# Tuning a minibinder against a Malvoideae protein, swap by swap

The target is an endonuclease/exonuclease/phosphatase domain-containing protein from Malvoideae, possibly just one domain of it: MKVLSWNVRGLGKTQTVNRLKNSLRRSNPQVLFLMETKLNARRMERVRHMCGYRFGVDVGSVGSMGGLSIGWKPECDVRLLSYSQFHIDVVIQESETLKRRFTGFYGRPAERDRDLSWNLLRQLHSNQSMPLLVAGDFNEIMYSYEKKGRRIRPERNMVRF

The starting design is a 63-residue minibinder: MDLADFLGTDGRTPRINGKAYRTLVRRQPSGKWRMYLILSDDDDDPDPESYDPDNVIIIDLNQ

A model of the two together, with the target as the first chain:
Amino acid sequence: MKVLSWNVRGLGKTQTVNRLKNSLRRSNPQVLFLMETKLNARRMERVRHMCGYRFGVDVGSVGSMGGLSIGWKPECDVRLLSYSQFHIDVVIQESETLKRRFTGFYGRPAERDRDLSWNLLRQLHSNQSMPLLVAGDFNEIMYSYEKKGRRIRPERNMVRF
Amino acid sequence: MDLADFLGTDGRTPRINGKAYRTLVRRQPSGKWRMYLILSDDDDDPDPESYDPDNVIIIDLNQ
């Protein structure tokens, strides 16, 4: 399974949407996680559909800040486990015998301290045992976080999961 | 810590697979947390447990 995680720093400009679409044509990920979209949920849904991701969860920005989106291809079976303005958390049924958890997370350093981000991740992942992928911008969280599974960090990253 | 305050999603309206939902996060008598995603075309907002099951997604947050 291919997962692309991208901090787009706003999708209001045609140039940024075009860069996203070009990257998606080349990489064709099965799951797409976008951070800092700066769009409301309705506009983000339209952009996601334009990118070829009919299914997804779109969390609108609060004012001019934030915005999260996850999209997936029709062959993926994805169920929402939780969301906030800082995260989207899903289960992906990869096969009849394999479930995988994906948590896309974007911490906003200007609004919240890192302890709140730590507490959210700890509460969400307590007692879970399935394979876990955590993606996004974590600042200091990545160096101290204890979890099962794999972590990806860069602004744009492609992972075969 | 109060998970509902931490999530900050009460009244938020995400879109899921082409539909808009209103979010309610409530603590159960057991002490566990539950998120209700109520289809936004349903203008009544009484007890989420009484909603038509076809119009509500229920998520246990204790995973």

The site centres on two stretches of target strand. Along F55 to D58, binder R15 and N17 make backbone hydrogen bonds while I16 covers target V57. Along L80 to S84, binder T9, P14, T23 and M35 gather around target Y83, with binder I59 and L61 alongside. Nearby, binder F6 meets the target helix carrying L116 and L120.

All structures and binding outcomes here are computed, not measured. Each trial alters the current lead, the best design up to that point.

## Trial 1: L3I+I59F

L3I+I59F is likely a large setback. In the starting binder, helix residue L3 only grazes target Q123, while I59, on the fourth strand, rests against target L80 and L81. The variant cannot be placed reliably, so its contacts are unknown. A phenyl ring may fit poorly against those leucines, but either swap could be responsible.

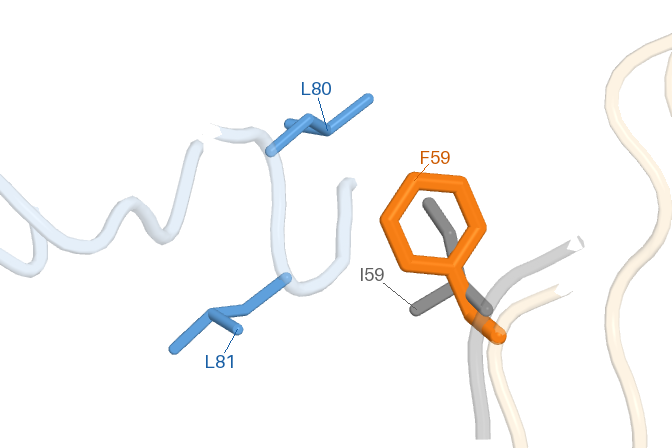
I59F by target L80 and L81, with the variant overlaid on the earlier pose (old side chain gray, new orange, target residues blue). The close-ups each come from a single predicted structure, whose polar contacts are dashed; the text counts only contacts that most of the models share.

## Trial 2: T9V+P14V

T9V+P14V renders the binder stickier in the prediction. Binder loop position 9 still touches target Y83 and S84, and position 14, on the first strand, still meets Y83. Replacing threonine's hydroxyl with a methyl may suit the aromatic ring, and valine generally fits a strand better than proline. Either could explain the gain, and both carry forward in the current lead.

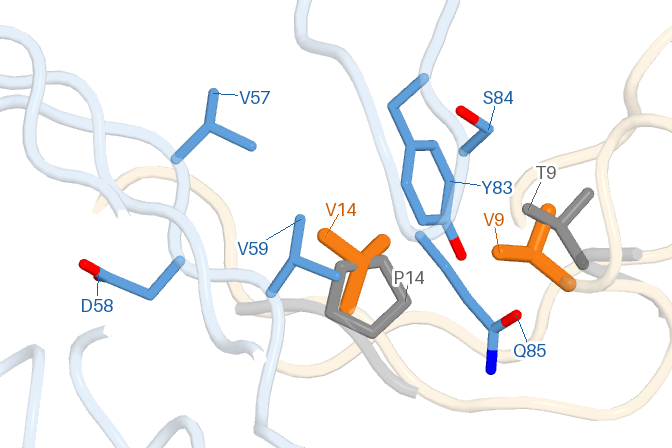
T9V and P14V among target V57, V59, Y83 and S84.

## Trial 3: I16V+L61Y

Basically, I16V+L61Y pushes predicted binding sharply downward. Binder strand position 16 still reaches target V57, with one carbon fewer. In the binder's tail, L61 lies against target S82, whereas tyrosine finds no lasting partner, and binder I59 picks up that contact. A looser fit at either position may be the cost.

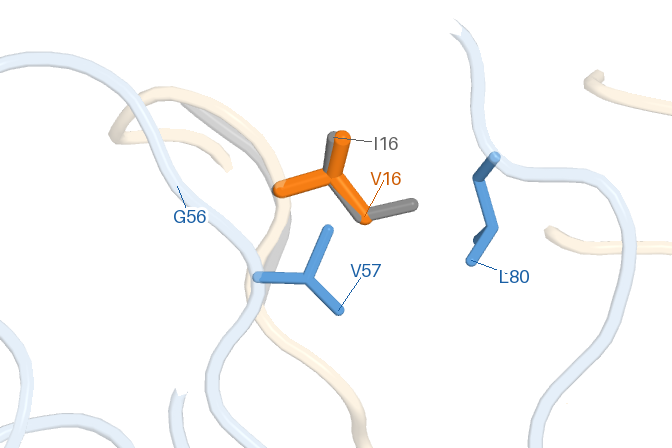
I16V beside target G56, V57 and L80.

## Trial 4: M35V+L61R

For M35V+L61R, the affinity forecast is a steep decline from the current lead. Binder M35, on the third strand, normally contacts target Y83, and binder L61 contacts target S82. No dependable complex emerges after the swaps. Valine may lack methionine's reach, and arginine may bring charge where a nonpolar side chain fits better.

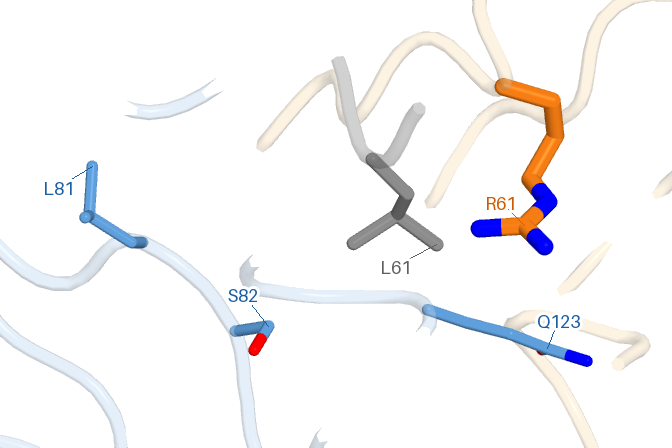
L61R superimposed on the earlier pose, near target L81, S82 and Q123.

## Trial 5: R12G+N17D

Built from the current lead, the R12G+N17D variant is predicted to be a much weaker binder. Glycine gives up binder R12's faint contacts with target V62, Y83 and Q85. Binder loop residue D17 keeps asparagine's contact with target F55 and its hydrogen bonds to G56. Binder M1 even gains target F105, and binder D5 forms a salt bridge with target R108.

These contacts do not explain the drop. Glycine may loosen the first strand, or aspartate's charge may be costly to bury.

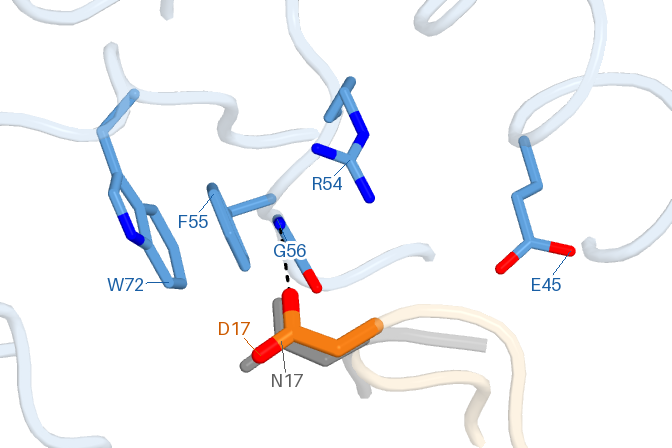
N17D with target E45, R54, F55, G56 and W72.

## Trial 6: V9N+R15L

V9N+R15L is likely a setback. Binder N9 stays against target Y83 and hydrogen-bonds to its backbone, but loses valine's contact with S84. On the binder's first strand, L15 keeps arginine's contacts with target A41 and R42 and its backbone bond to D58.

Target E45 touches the leucine but loses both its salt bridge and its bond to binder G18, while binder D5 pairs with target R108. Position 9 may prefer a nonpolar side chain, though the two effects cannot be separated.

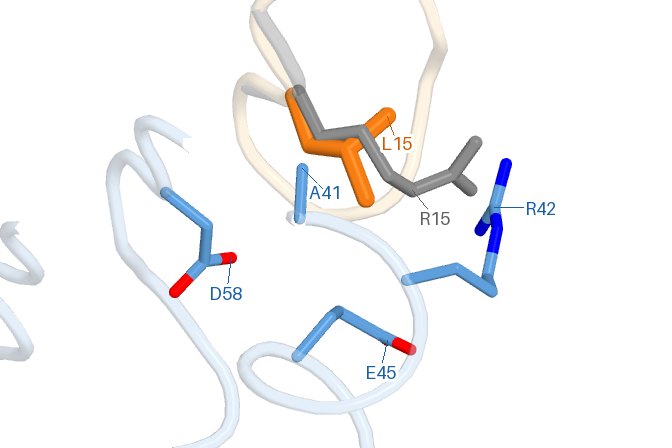
R15L facing target A41, R42, E45 and D58.

## Trial 7: I16H+G18N

As modelled, I16H+G18N leaves the binder far less sticky. Binder H16 still meets target V57. In the adjoining loop, N18 retains glycine's backbone bond to target E45 and adds a hydrogen bond to target H49. Contacts also appear elsewhere, so lost interactions are no explanation. Polar histidine may suit V57 poorly, or the loop may need glycine's flexibility.

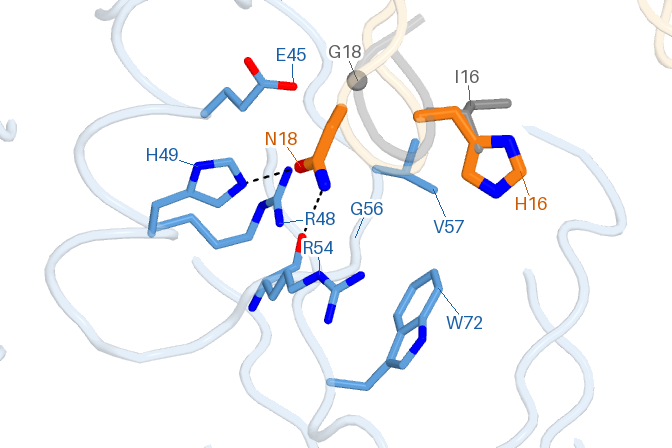
I16H and G18N near target E45, H49, G56 and V57.

## Trial 8: R15M+L37Q

R15M+L37Q sends expected binding a long way down. Methionine cannot make binder R15's salt bridge to target E45, and glutamine puts a polar group on the binder's third strand, where L37 just brushes target L80 and Y83. The variant has no trustworthy placement, so contacts cannot settle the cause. One possibility is that L37 supports the binder's own fold.

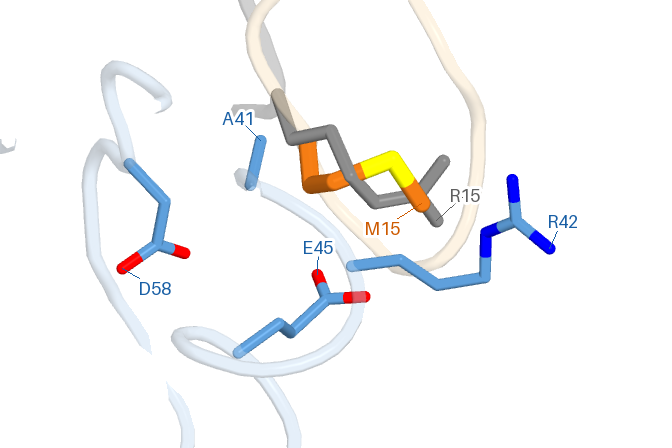
R15M laid over the earlier pose, with target A41, R42, E45 and D58.

## Trial 9: L3I+L7M

With L3I+L7M, computed affinity shows no real departure from the current lead, which stays in place. In the binder's helix, L3 skims target L120 and Q123, and L7 rests on target S84 and L120. Neither replacement holds a steady contact, but binder D5, F6 and V9 gain target R108, Y83 and Q85 respectively, perhaps compensating. Tolerance of L3I here casts suspicion on I59F in trial 1.

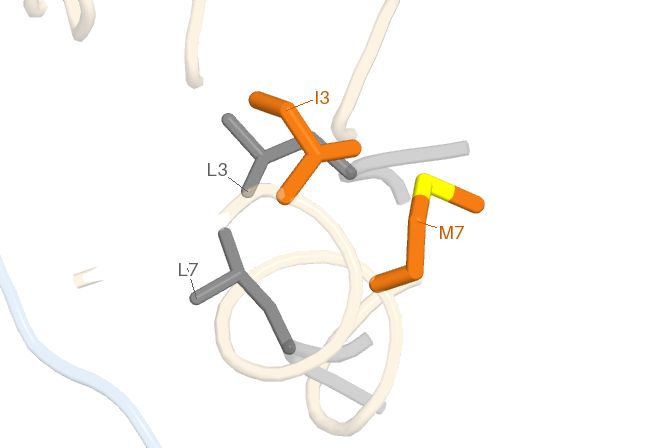
L7M and L3I, with the old binder overlaid on the new pose.

## Trial 10: I16F+D43E

Next to the current lead, the I16F+D43E variant is modelled as the weaker binder. Binder F16 extends beyond target V57 to W72 and L80. At binder loop position 43, the longer glutamate turns a glancing contact with target R42 into a salt bridge. The added contacts do not account for the decline, although the ring may crowd the neighbouring backbone pairing, and exposed salt bridges often contribute little.

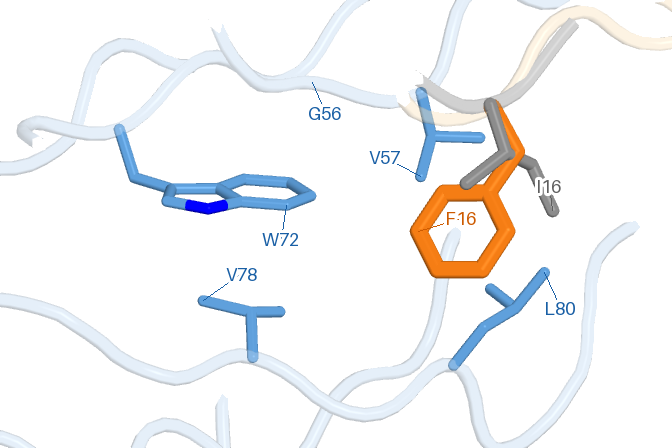
I16F among target V57, W72, V78 and L80.

## Trial 11: D43A+I59L

D43A+I59L is likely a major setback. Alanine removes a binder loop charge that only brushes target R42, while leucine reshapes the side chain facing target L80 and L81. How this variant would sit is uncertain. Both trials altering binder I59 fare badly, suggesting that isoleucine's strand-friendly branching matters, though neither isolates it.

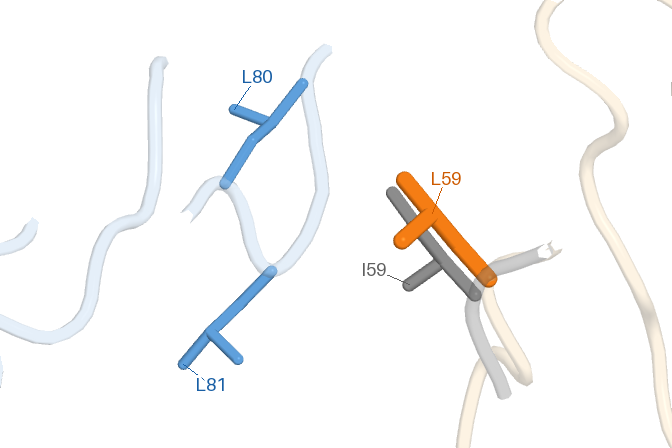
I59L placed on the earlier pose beside target L80 and L81.

## Trial 12: G8R+R15M

G8R+R15M makes the binder about as sticky as before in the prediction, so neither swap is kept. Binder loop residue G8 grazes target Q85, whereas arginine sits near the like-charged target R108, which now pairs with binder D5. Binder M15 lies against target A41, R42, E45 and D58 and keeps the backbone bond to D58.

Target E45 loses its salt bridge and its bond to binder G18, so both seem dispensable here. That points toward L37Q in trial 8 and, less directly, V9N in trial 6.

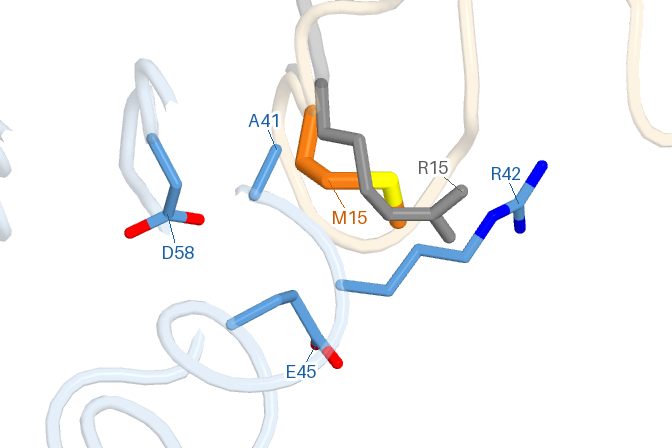
R15M alongside target A41, R42, E45 and D58.

## Trial 13: F6Y+D10N

Basically, F6Y+D10N pushes predicted binding upward. Binder helix residue F6 leans on target L116 and L120. Tyrosine keeps L120 and trades L116 for S117, hydrogen-bonding to both its side chain and its backbone. Binder loop position 10 has no stable target contact before or after.

The new hydroxyl is a plausible cause, but removing aspartate's charge could also help. Both swaps join the current lead.

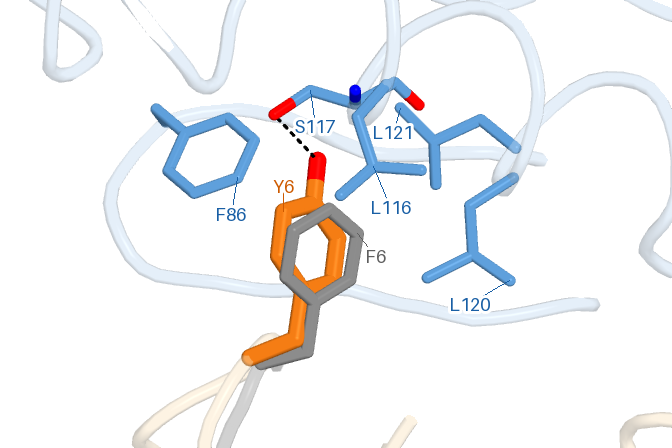
F6Y with target L116, S117, L120 and L121.

## Trial 14: S40T+D44E

For S40T+D44E, expected affinity declines from the current lead. Neither binder loop position engages the target steadily, before or after. Elsewhere, binder Y6 loses its hold on target S117 and meets S82, while binder M1 and D5 gain target H87 and R108 respectively. These conservative swaps may act indirectly by shifting how the binder sits.

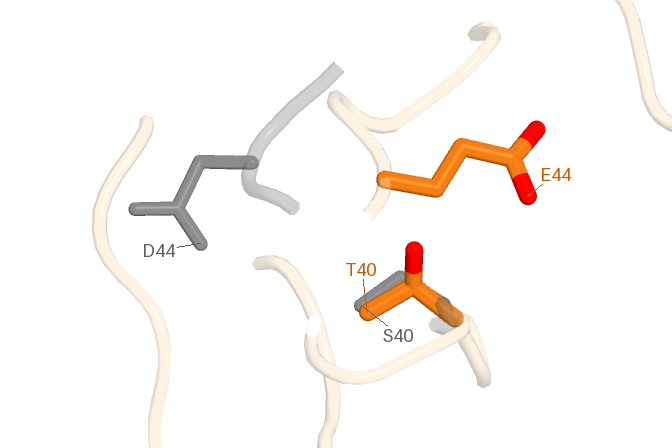
S40T and D44E on the binder.

## Trial 15: L3N+Q63E

The L3N+Q63E variant is predicted to bind more weakly than the current lead. Binder N3 loses leucine's contact with target L120, and terminal E63 loses glutamine's light touch on target S126 and N127. Binder Y6 again parts from target S117. A polar residue at position 3 may unseat the helix, although the added terminal charge could contribute.

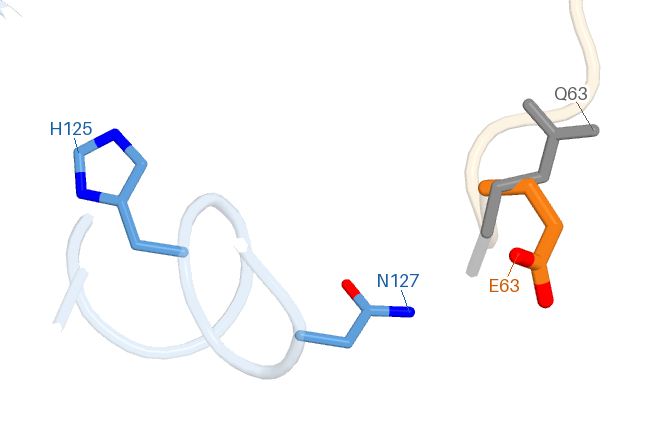
Q63E near target H125 and N127.

## Trial 16: V14W+D60L

V14W+D60L is likely a severe setback. Binder V14 nestles against target Y83, while D60, on the binder's fourth strand, has no consistent target partner. The variant yields no reliable bound arrangement. Tryptophan may be too bulky beside Y83, or replacing the aspartate with a greasy leucine may disturb the binder itself.

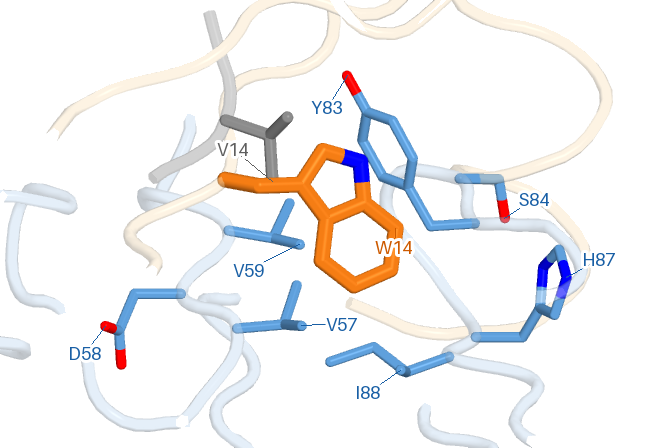
V14W overlaid on the earlier pose, among target V57, V59, Y83 and H87.

## What this target wants from a binder

The best design overall comes from trial 13 and carries F6Y+T9V+D10N+P14V. Its interface is confidently modelled, and it is predicted to bind better than the starting design.

Its sequence is: MDLADYLGVNGRTVRINGKAYRTLVRRQPSGKWRMYLILSDDDDDPDPESYDPDNVIIIDLNQ

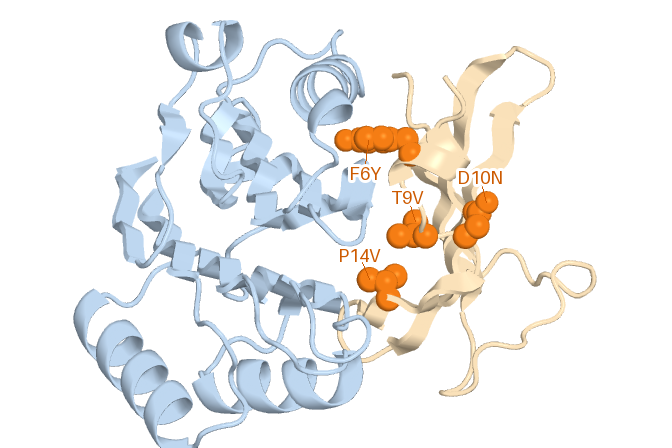
The whole final complex, with the target pale blue, the binder pale orange and the side chains changed by F6Y+T9V+D10N+P14V as orange spheres.

Because the swaps come in pairs, preferences at single positions remain inferences. Around target Y83, the predictions favor compact nonpolar side chains at binder positions 9 and 14, with T23 and M35 retained. Against the target helix, they favor binder Y6, whose ring can cover target L120 while its hydroxyl reaches S117, supported by a nonpolar residue at position 3.

Along target G56 to D58, the favored binder keeps its backbone pairing through positions 15 and 17, with isoleucine at 16, neutral asparagine at 17 and glycine at 18. The charge at 15 appears negotiable. Over target L80 to S82, it keeps aliphatic I59 and L61, with L37 nearby.

The predictions argue against bulk at binder position 14, polarity at 9 or 37, and reshaping 16, 59 or 61, even conservatively. They also discourage adding contacts for their own sake, since several variants gain hydrogen bonds or salt bridges and are still expected to bind more weakly.